The target is a DUF2188 domain-containing protein from Bradyrhizobium, with the sequence: MAGVQYFVTRYKGQWAVSLKDVYSGPYATEQEAIGVAVESAHEQGQAGNDAQVLVQGHDNRFRSEWVYGCDPYPPG

The starting antibody Fv, numbered sequentially along each chain, is: VH: EVQLVESGGGLVQPGGSLRLSCATSGFTFSTDFMSWVRQAPGKGLVWIGEVNPSGSTINYTPSLKDQFTISRDNAKNTLYLQMNSLRAEDTAVYYCTRRSLRPSSDGFKYVFYWGQGTLVTVSS VL: DIQMTQSPSSLSASVGDRVTITCRASQDVWIFLNWYQQKPGKAPKLLIYYISTLQSGVPSRFSGSGSGTDFTFTISSLQPEDIATYYCQQRRYGPKTFGQGTKLEIK

A model of the two together, with the target as the first chain:
């Protein structure tokens, strides 16, 4: 199966998670949004897909936050 | 429609063994996490363990790990619980559960389904 | 293991009352906190996930809040069909432990 990329983005003072055109949120904190994205990415990886989570930083650039198969689950 | 149907419960003597089954339909079994949860009569819920989609990773409540074995047969869409060395404290309703967190057109959908349970009674 | 402590263990309230149940985790569970309803003789049913997100089909009188280790479940106006036992569950780390439950009765 093709890999999937989850994006954690700022949304009107809160946070949202997106995969392609599908959105989830808002979430009050970056940590909460990351948690949702990582759980969904982990389920994708457990189902046989490559998956990763990217987070919008203060400079509006995205950083790699979590990669299935490289980073531990649960994170932290 | 999603169905989770537990079977294999009944009366068993202390020290005995029993294998529970959870037959599933209405979803793609091979892509979801499955788990077992039990509830002694009049008591709270106790998480037993879970198995990942492929069956390669199984996590247990540590105190139950040596007594219970979880497995799945993706060809038969069936989850199993092997219970050994049963004691009176293992008397409970045993529930099969399914969970998934997947993107959909309506956002990310968290799905958590319970079967109706099967009663195991451990008594002399 | 993360211990989940619910309070109170039981309560009675009248139809129309605001009902509040608390759940305390022994460690930070982030957003991974669910609430379940179990009516007498039935399997549990998920009401709330990720602390405050209502499952599809769940009435808006149910709500959840909190963070980290301290969580609150609220019924804004108790209805007769809300007689049940309510459980919290943490899902951040295994084992994915439940609180001991809160039995809710109508006065």
């Amino acid at each position: 199966m093709a890999g999937v990329q989850y994006f954690v983005t700022r949304y009107k003072g809160q946070w949202a998670v997106s995969l392609k055109d599908v959105y989830s949120g808002p979430y009050a904190t970056e940590q909460e949004a990351i948690g949702v994205a990582v759980e969904s990415a982990h389920e994708q990886g457990q189902a046989g897909n490559d998956a990763q989570v990217l987070v919008q930083g203060h400079d509006n650039r995205f950083r790699s936050e979590w990669v299935y198969g490289c980073d531990p689950y649960p994170p932290g | 429609e999603v169905q989770l149907v537990e079977s294999g419960g009944g009366l068993v003597q202390p020290g005995g063994s029993l294998r529970l089954s959870c037959a599933t339909s209405g979803f793609t079994f091979s892509t979801d996490f499955m788990s077992w949860v039990r509830q002694a009569p009049g008591k709270g819920l106790v998480w037993i363990g879970e198995v990942n989609p492929s069956g390669s990773t199984i996590n247990y409540t540590p105190s139950l790990k040596d007594q219970f074995t979880i497995s799945r047969d993706n060809a038969k869409n069936t989850l199993y619980l092997q219970m050994n060395s049963l004691r009176a404290e293992d008397t409970a309703v045993y529930y099969c559960t399914r969970r998934s967190l997947r993107p959909s057109s309506d956002g990310f959908k968290y799905v958590f389904y319970w079967g109706q349970g099967t009663l195991v009674t451990v008594s002399s | 293991d993360i211990q989940m402590t619910q309070s109170p263990s039981s309560l009675s309230a009248s139809v129309g009352d605001r009902v509040t149940i608390t759940c305390r985790a022994s460690q930070d569970v982030w957003i991974f906190l669910n609430w379940y309803q179990q009516k007498p003789g039935k399997a549990p049913k998920l009401l709330i996930y990720y602390i405050s997100t209502l499952q599809s089909g769940v009435p808006s009188r149910f709500s959840g809040s909190g963070s980290g280790t301290d969580f609150t479940f609220t019924i804004s106006s108790l209805q007769p069909e809300d007689i049940a036992t309510y459980y919290c569950q943490q899902r951040r780390y295994g084992p994915k432990t439940f609180g001991q439950g809160t039995k809710l009765e109508i006065k």

All structures and binding outcomes described here are computed predictions, not measurements.

The first design, heavy Leu101Val, is predicted to be strongly beneficial. In CDR-H3, the leucine lies against target Glu39 and Ser40, and its backbone hydrogen-bonds to Ser40 and Glu43. Valine keeps the Glu39 contact and the Glu43 bond but releases Ser40. Heavy Arg99 loses its salt bridge to target Glu43, while the light chain gains contacts with target Gln31, Pro74 and Gly76. The shorter side chain may let the whole Fv settle differently against the target helix. This design becomes the template.

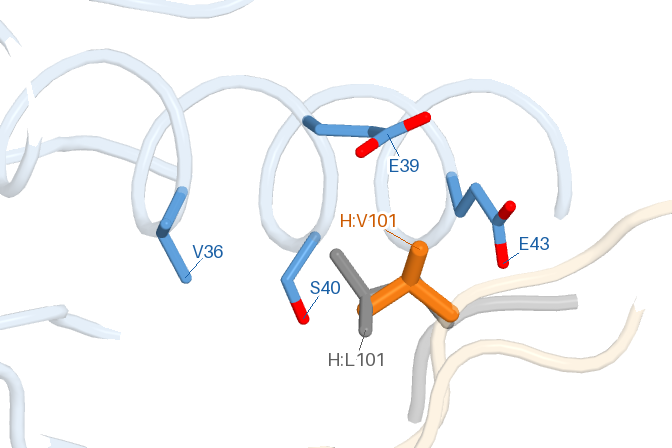
Heavy Leu101Val beside target Val36, Glu39, Ser40 and Glu43, with the old side chain gray, the new one orange and target residues blue. Dashes in these pictures mark polar contacts in a single prediction; only those that persist from model to model count as bonds in the text.

Heavy Val101Tyr + light Ile31Pro is far inferior to the template by the score, and the complex cannot be modelled reliably. Tyrosine may be too bulky for the valine's place beside target Glu39. In CDR-L1, proline could bend the loop and remove the isoleucine's contacts with target Tyr27, Glu32, Gly35 and Val36. Either could be responsible.

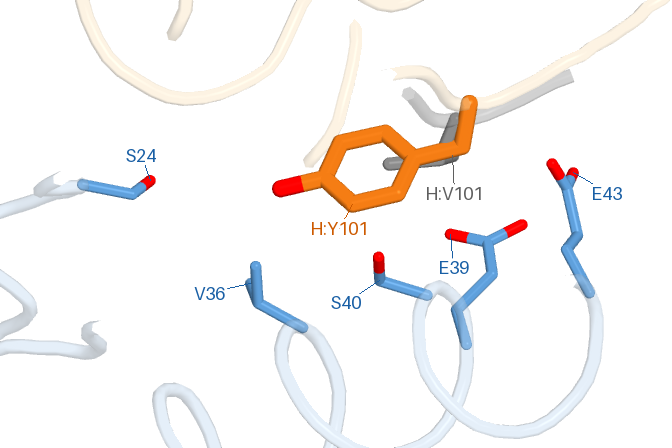
Heavy Val101Tyr laid onto the template's pose, with target Ser24, Val36, Glu39, Ser40 and Glu43.

Heavy Asn52Phe + light Phe32Ile is computed to be highly unfavorable, leaving the binding mode uncertain. In the template, the CDR-H2 asparagine hydrogen-bonds to target Gln46, which a phenylalanine side chain cannot do. The CDR-L1 ring covers target Gly35 and Glu39. Glycine leaves an open patch on a helix, and branched isoleucine may cover it less well than a flat ring.

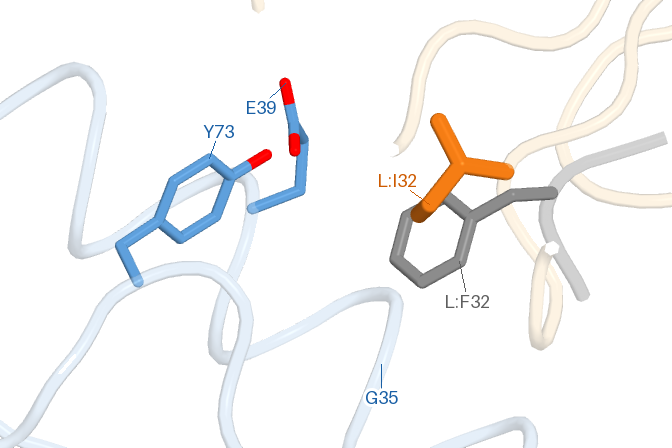
Light Phe32Ile with target Gly35, Glu39 and Tyr73.

Heavy Arg99Lys + light Arg92Gly is expected to hurt. Lysine preserves the CDR-H3 salt bridge to target Glu39. In CDR-L3, however, glycine only grazes target Pro74, where arginine rested while hydrogen-bonding to the backbone of Pro75. Light Tyr93 picks up a bond to that backbone, but light Asp28 and Trp30 lose theirs to target Gln31. A looser light-chain grip is a plausible cause, though the lysine may contribute.

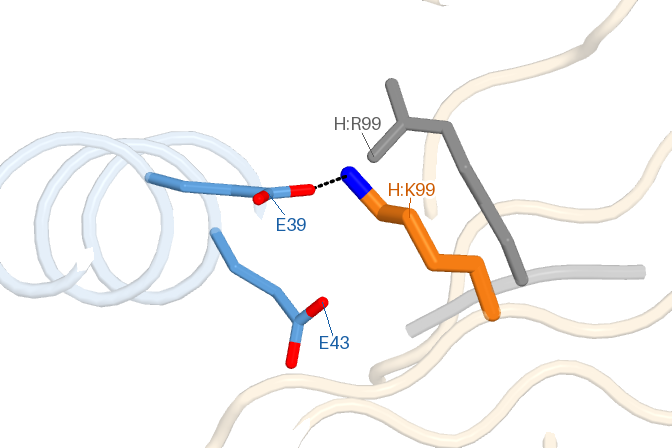
Heavy Arg99Lys with target Glu39 and Glu43.

The combination heavy Asn52Leu + heavy Arg99Asn + heavy Gly107Phe + light Tyr50Arg is predicted to be severely deleterious. No dependable structure emerges, so only the old contacts offer clues. The heavy changes remove the side chain that bonds to target Gln46, take away the charge paired with Glu39, and add a ring near Val22 and Tyr23. The CDR-L2 change replaces a tyrosine that touches target Val36 and hydrogen-bonds to Glu39.

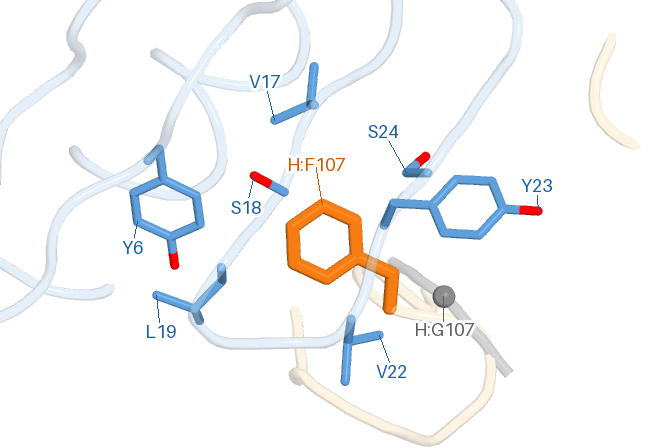
Heavy Gly107Phe with target Tyr6, Val17, Ser18, Leu19, Val22, Tyr23 and Ser24.

Heavy Phe33Tyr + light Arg92Tyr is superior by the score. Light Tyr92 keeps the arginine's contact with target Pro74 and its bond to the Pro75 backbone, and aromatic rings generally sit well against proline. In CDR-H1, heavy Tyr33 meets target His42 and Gln46 more lightly than phenylalanine did. Heavy Arg99 regains its salt bridge to target Glu43, while light Trp30 loses its bond to Gln31. Neither change can be credited alone, and both pass into the new template.

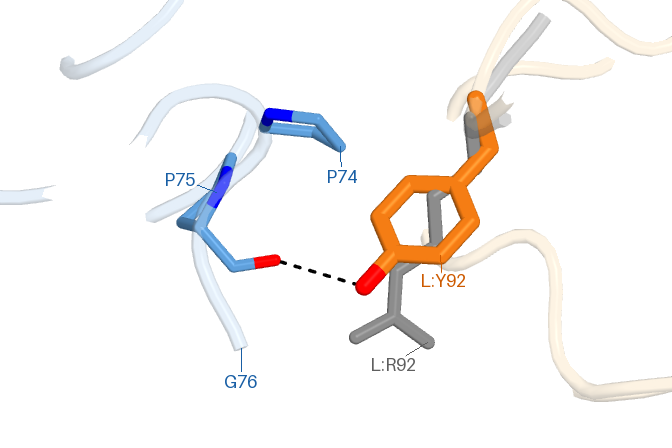
Light Arg92Tyr with target Pro74, Pro75 and Gly76.

Heavy Pro53Met + heavy Pro103Leu + heavy Ser105Leu + light Tyr50His is computed to be favorable. In CDR-H3, Pro103 leaned on target Leu19. Leucine spreads across Tyr6, Val17, Ser18, Leu19 and Ser24, displacing heavy Phe108 from the first two. Its backbone, which now has the amide hydrogen that proline lacks, bonds to target Tyr6 and Ser40. Heavy Leu105 reaches target Leu19 and Lys20, where serine had no stable partner.

Heavy Met53 adds target Glu43 to the existing Gln46 contact, and light His50 preserves the tyrosine's interactions with target Val36 and Glu39. Heavy Arg99 lets go of Glu39. Fuller burial of the target's nonpolar strand surface may explain the gain, although no change is isolated. The template now carries all four.

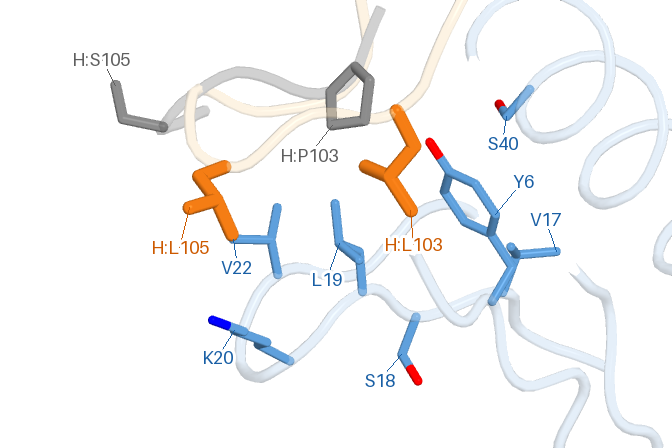
Heavy Pro103Leu + heavy Ser105Leu with target Tyr6, Val17, Ser18, Leu19, Lys20, Val22 and Ser40.

Heavy Val101Pro + light Ile31Leu is expected to hurt badly, and the Fv has no reliable placement. Proline restricts the backbone and cannot donate a hydrogen bond, so it may break the valine's main-chain link to target Glu43. Leucine is a milder substitution, but its different branching could fit less well against target Tyr27, Glu32 and Val36.

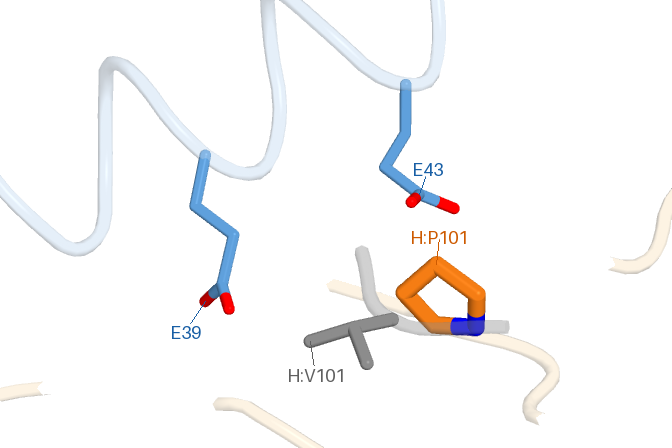
Heavy Val101Pro laid onto the template's pose, with target Glu39 and Glu43.

Light Trp30Leu + light Phe32Leu scores as far inferior. The tryptophan spans target Gln31, Gly35, Pro75 and Gly76, whereas leucine reaches only Gln31. Light Leu32 keeps target Glu39 but also leaves Gly35, and light Asp28 loses its bond to Gln31. Both leucines are hydrophobic, so the missing property is probably the breadth of the rings, which cover the helix and link it to the target's tail.

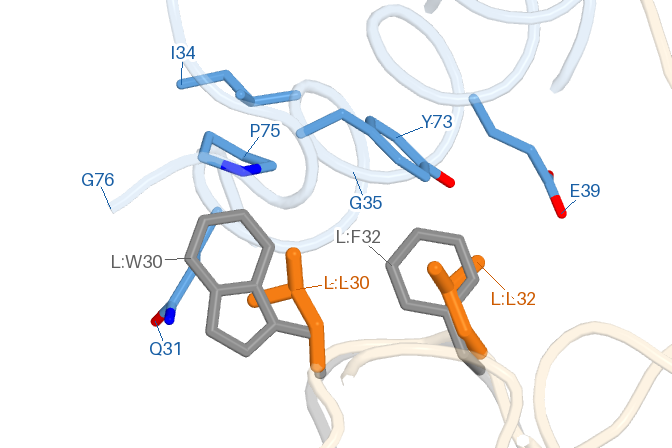
Light Trp30Leu + light Phe32Leu with target Gln31, Ile34, Gly35, Glu39, Tyr73, Pro75 and Gly76.

For heavy Tyr110Leu + light Asp28Arg, the prediction is strongly deleterious. Local contacts do little to explain it: heavy position 110 still skims target Glu39, and light position 28 still bonds to Gln31. Elsewhere, light Arg91 gains a salt bridge to target Glu39, but heavy Leu103 loses target Val17 and its bond to Tyr6. The tyrosine may support the shape of CDR-H3, though the charge reversal could also matter.

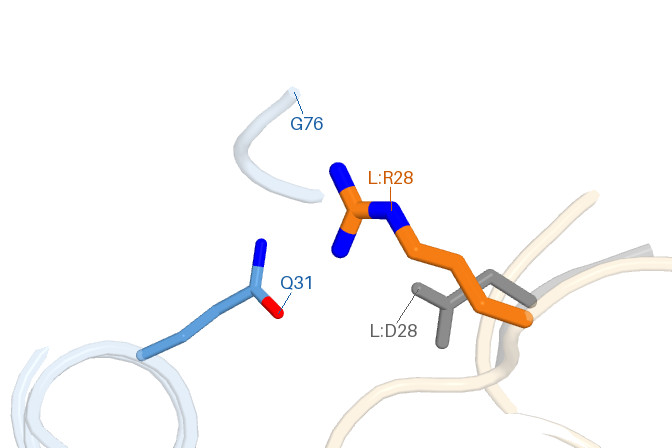
Light Asp28Arg with target Gln31 and Gly76.

Heavy Arg99Gly + heavy Leu105Ile is computed to be very unfavorable. Glycine abolishes the salt bridge to target Glu43, and heavy Tyr33 also slips off that glutamate. Isoleucine, branching closer to the backbone, only brushes target Leu19 and Lys20, where leucine sat firmly. CDR-H3 thus gives up both a charge pair and a nonpolar contact, and either loss may be costly.

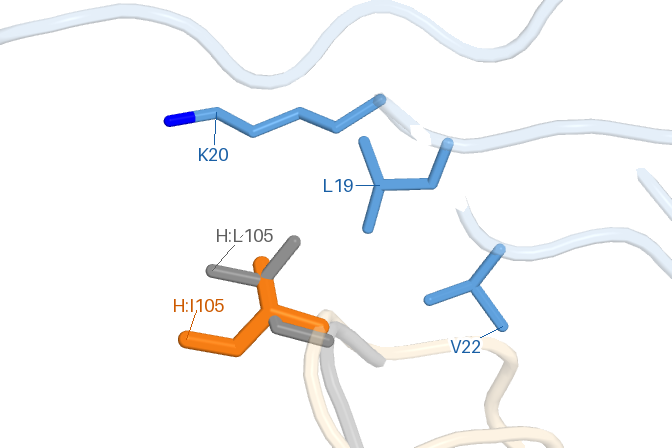
Heavy Leu105Ile with target Leu19, Lys20 and Val22.

Heavy Arg99Lys + heavy Ser104His + heavy Tyr110Val + light Ile51Leu is predicted to be markedly deleterious, with the docking left unresolved. Of the original residues, only the arginine engages the target firmly, at Glu43. The other three lie at the margins, near target Leu19, Glu39 and Glu32 respectively. Lysine kept a salt bridge earlier, so altered loop shape is a possibility, but the contacts do not identify a cause.

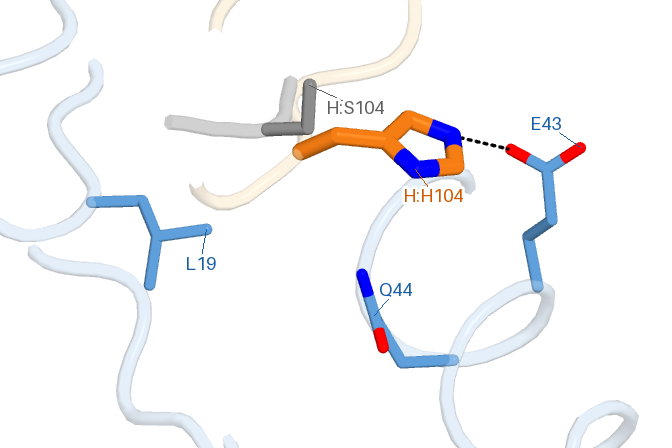
Heavy Ser104His with target Leu19, Glu43 and Gln44.

Heavy Tyr33Asn is predicted to be neutral. In the current template, the tyrosine rests on target Glu43 and Gln46 and hydrogen-bonds to the latter. Asparagine bonds to Glu43 instead, while heavy Met53 gains target Ala47 and heavy Arg99 recovers Glu39. These gains appear to offset the loss of the ring, suggesting that this polar site does not require an aromatic residue. The template keeps tyrosine.

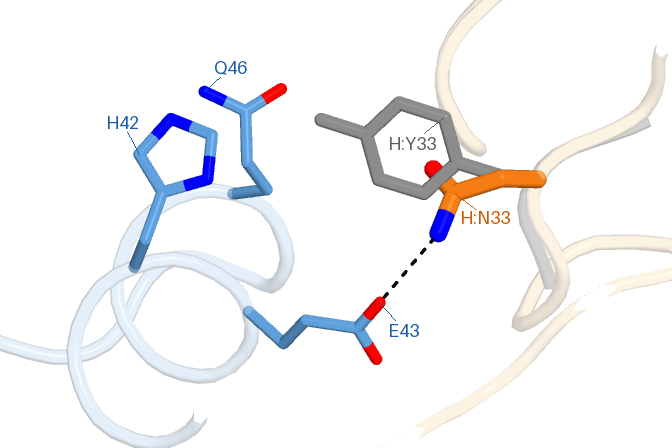
Heavy Tyr33Asn with target His42, Glu43 and Gln46.

Heavy Val101Ile + heavy Arg102Met + heavy Leu103Tyr + light Tyr93Phe is inferior by the score. Heavy Ile101 retains the valine's interactions, and light Phe93 still meets target Pro74. Methionine, however, loses the arginine's contacts with target Ser40 and Glu43, a polar, acidic surface that suits it less. Heavy Tyr103 stays on the strands but gives up target Val17, Ser18 and the backbone bonds to Tyr6 and Ser40. These losses at positions 102 and 103 are the likelier explanation.

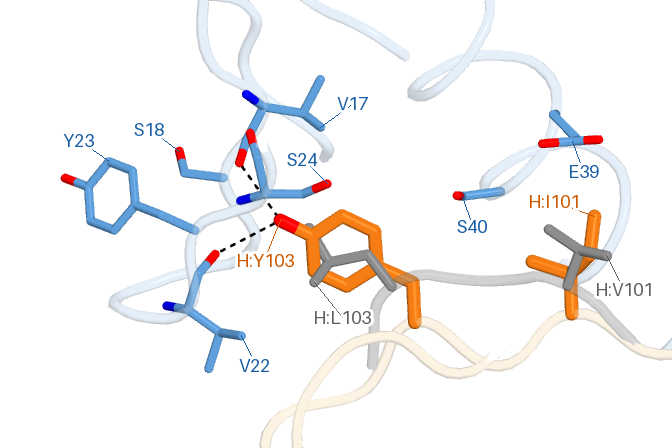
Heavy Leu103Tyr + heavy Val101Ile with target Val17, Ser18, Val22, Tyr23, Ser24, Glu39 and Ser40.

Light Phe32Arg + light Tyr92Lys is expected to hurt greatly and yields no trustworthy model of the complex. Flexible, charged chains replace the rings over target Gly35 and Glu39 and against Pro74. Arginine served at light position 92 in earlier templates, so a positive charge there is unlikely to be the whole problem. Losing the flat cover over Gly35 may matter more, even with an acidic partner nearby.

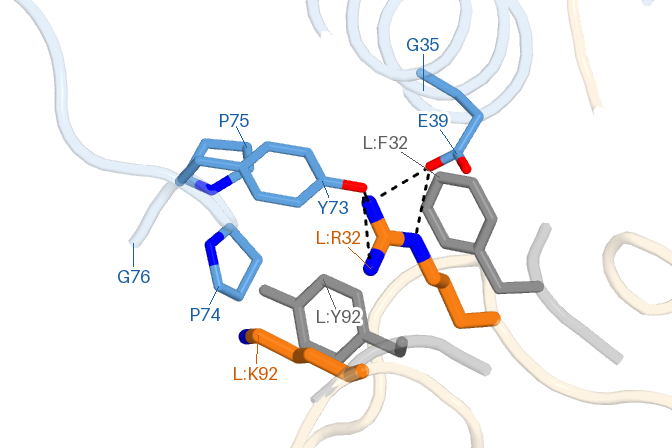
Light Phe32Arg + light Tyr92Lys with target Gly35, Glu39, Tyr73, Pro74, Pro75 and Gly76.

The best design overall is the remaining template, heavy Phe33Tyr + heavy Pro53Met + heavy Leu101Val + heavy Pro103Leu + heavy Ser105Leu + light Tyr50His + light Arg92Tyr. It is far superior to the starting Fv by the score, and its interface is predicted with confidence.

Its sequence is: VH: EVQLVESGGGLVQPGGSLRLSCATSGFTFSTDYMSWVRQAPGKGLVWIGEVNMSGSTINYTPSLKDQFTISRDNAKNTLYLQMNSLRAEDTAVYYCTRRSVRLSLDGFKYVFYWGQGTLVTVSS VL: DIQMTQSPSSLSASVGDRVTITCRASQDVWIFLNWYQQKPGKAPKLLIYHISTLQSGVPSRFSGSGSGTDFTFTISSLQPEDIATYYCQQRYYGPKTFGQGTKLEIK

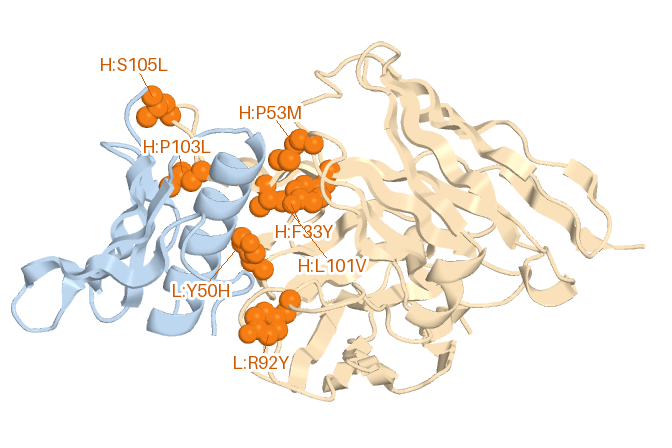
The final complex, with the target pale blue, the binder pale orange and side chains that differ from the start as orange spheres.

Against this target, the predictions favor a binder that follows the helix from Gln31 to Gln46 and also holds the neighboring strands and tail. Around target Gly35 and Val36, they favor broad rings at light 30 and 32, with isoleucine at light 31. Target Pro74 and Pro75 suit a tyrosine at light 92. The acidic Glu39 and Glu43 suit arginines at heavy 99 and 102, a hydrogen-bonding ring at light 50, and a compact valine at heavy 101, the clearest gain traced to one change.

On the strands around target Tyr6, Val17 and Leu19, the predictions favor leucines at heavy 103 and 105. Near target Gln46, they favor asparagine at heavy 52 and accept methionine at heavy 53 and either tyrosine or asparagine at heavy 33. The changes to avoid, inferred mostly from combined designs, are replacing the CDR-L1 rings, removing the charge at heavy 99, placing proline or a large ring at heavy 101, making heavy 52 nonpolar, and shrinking heavy Tyr110.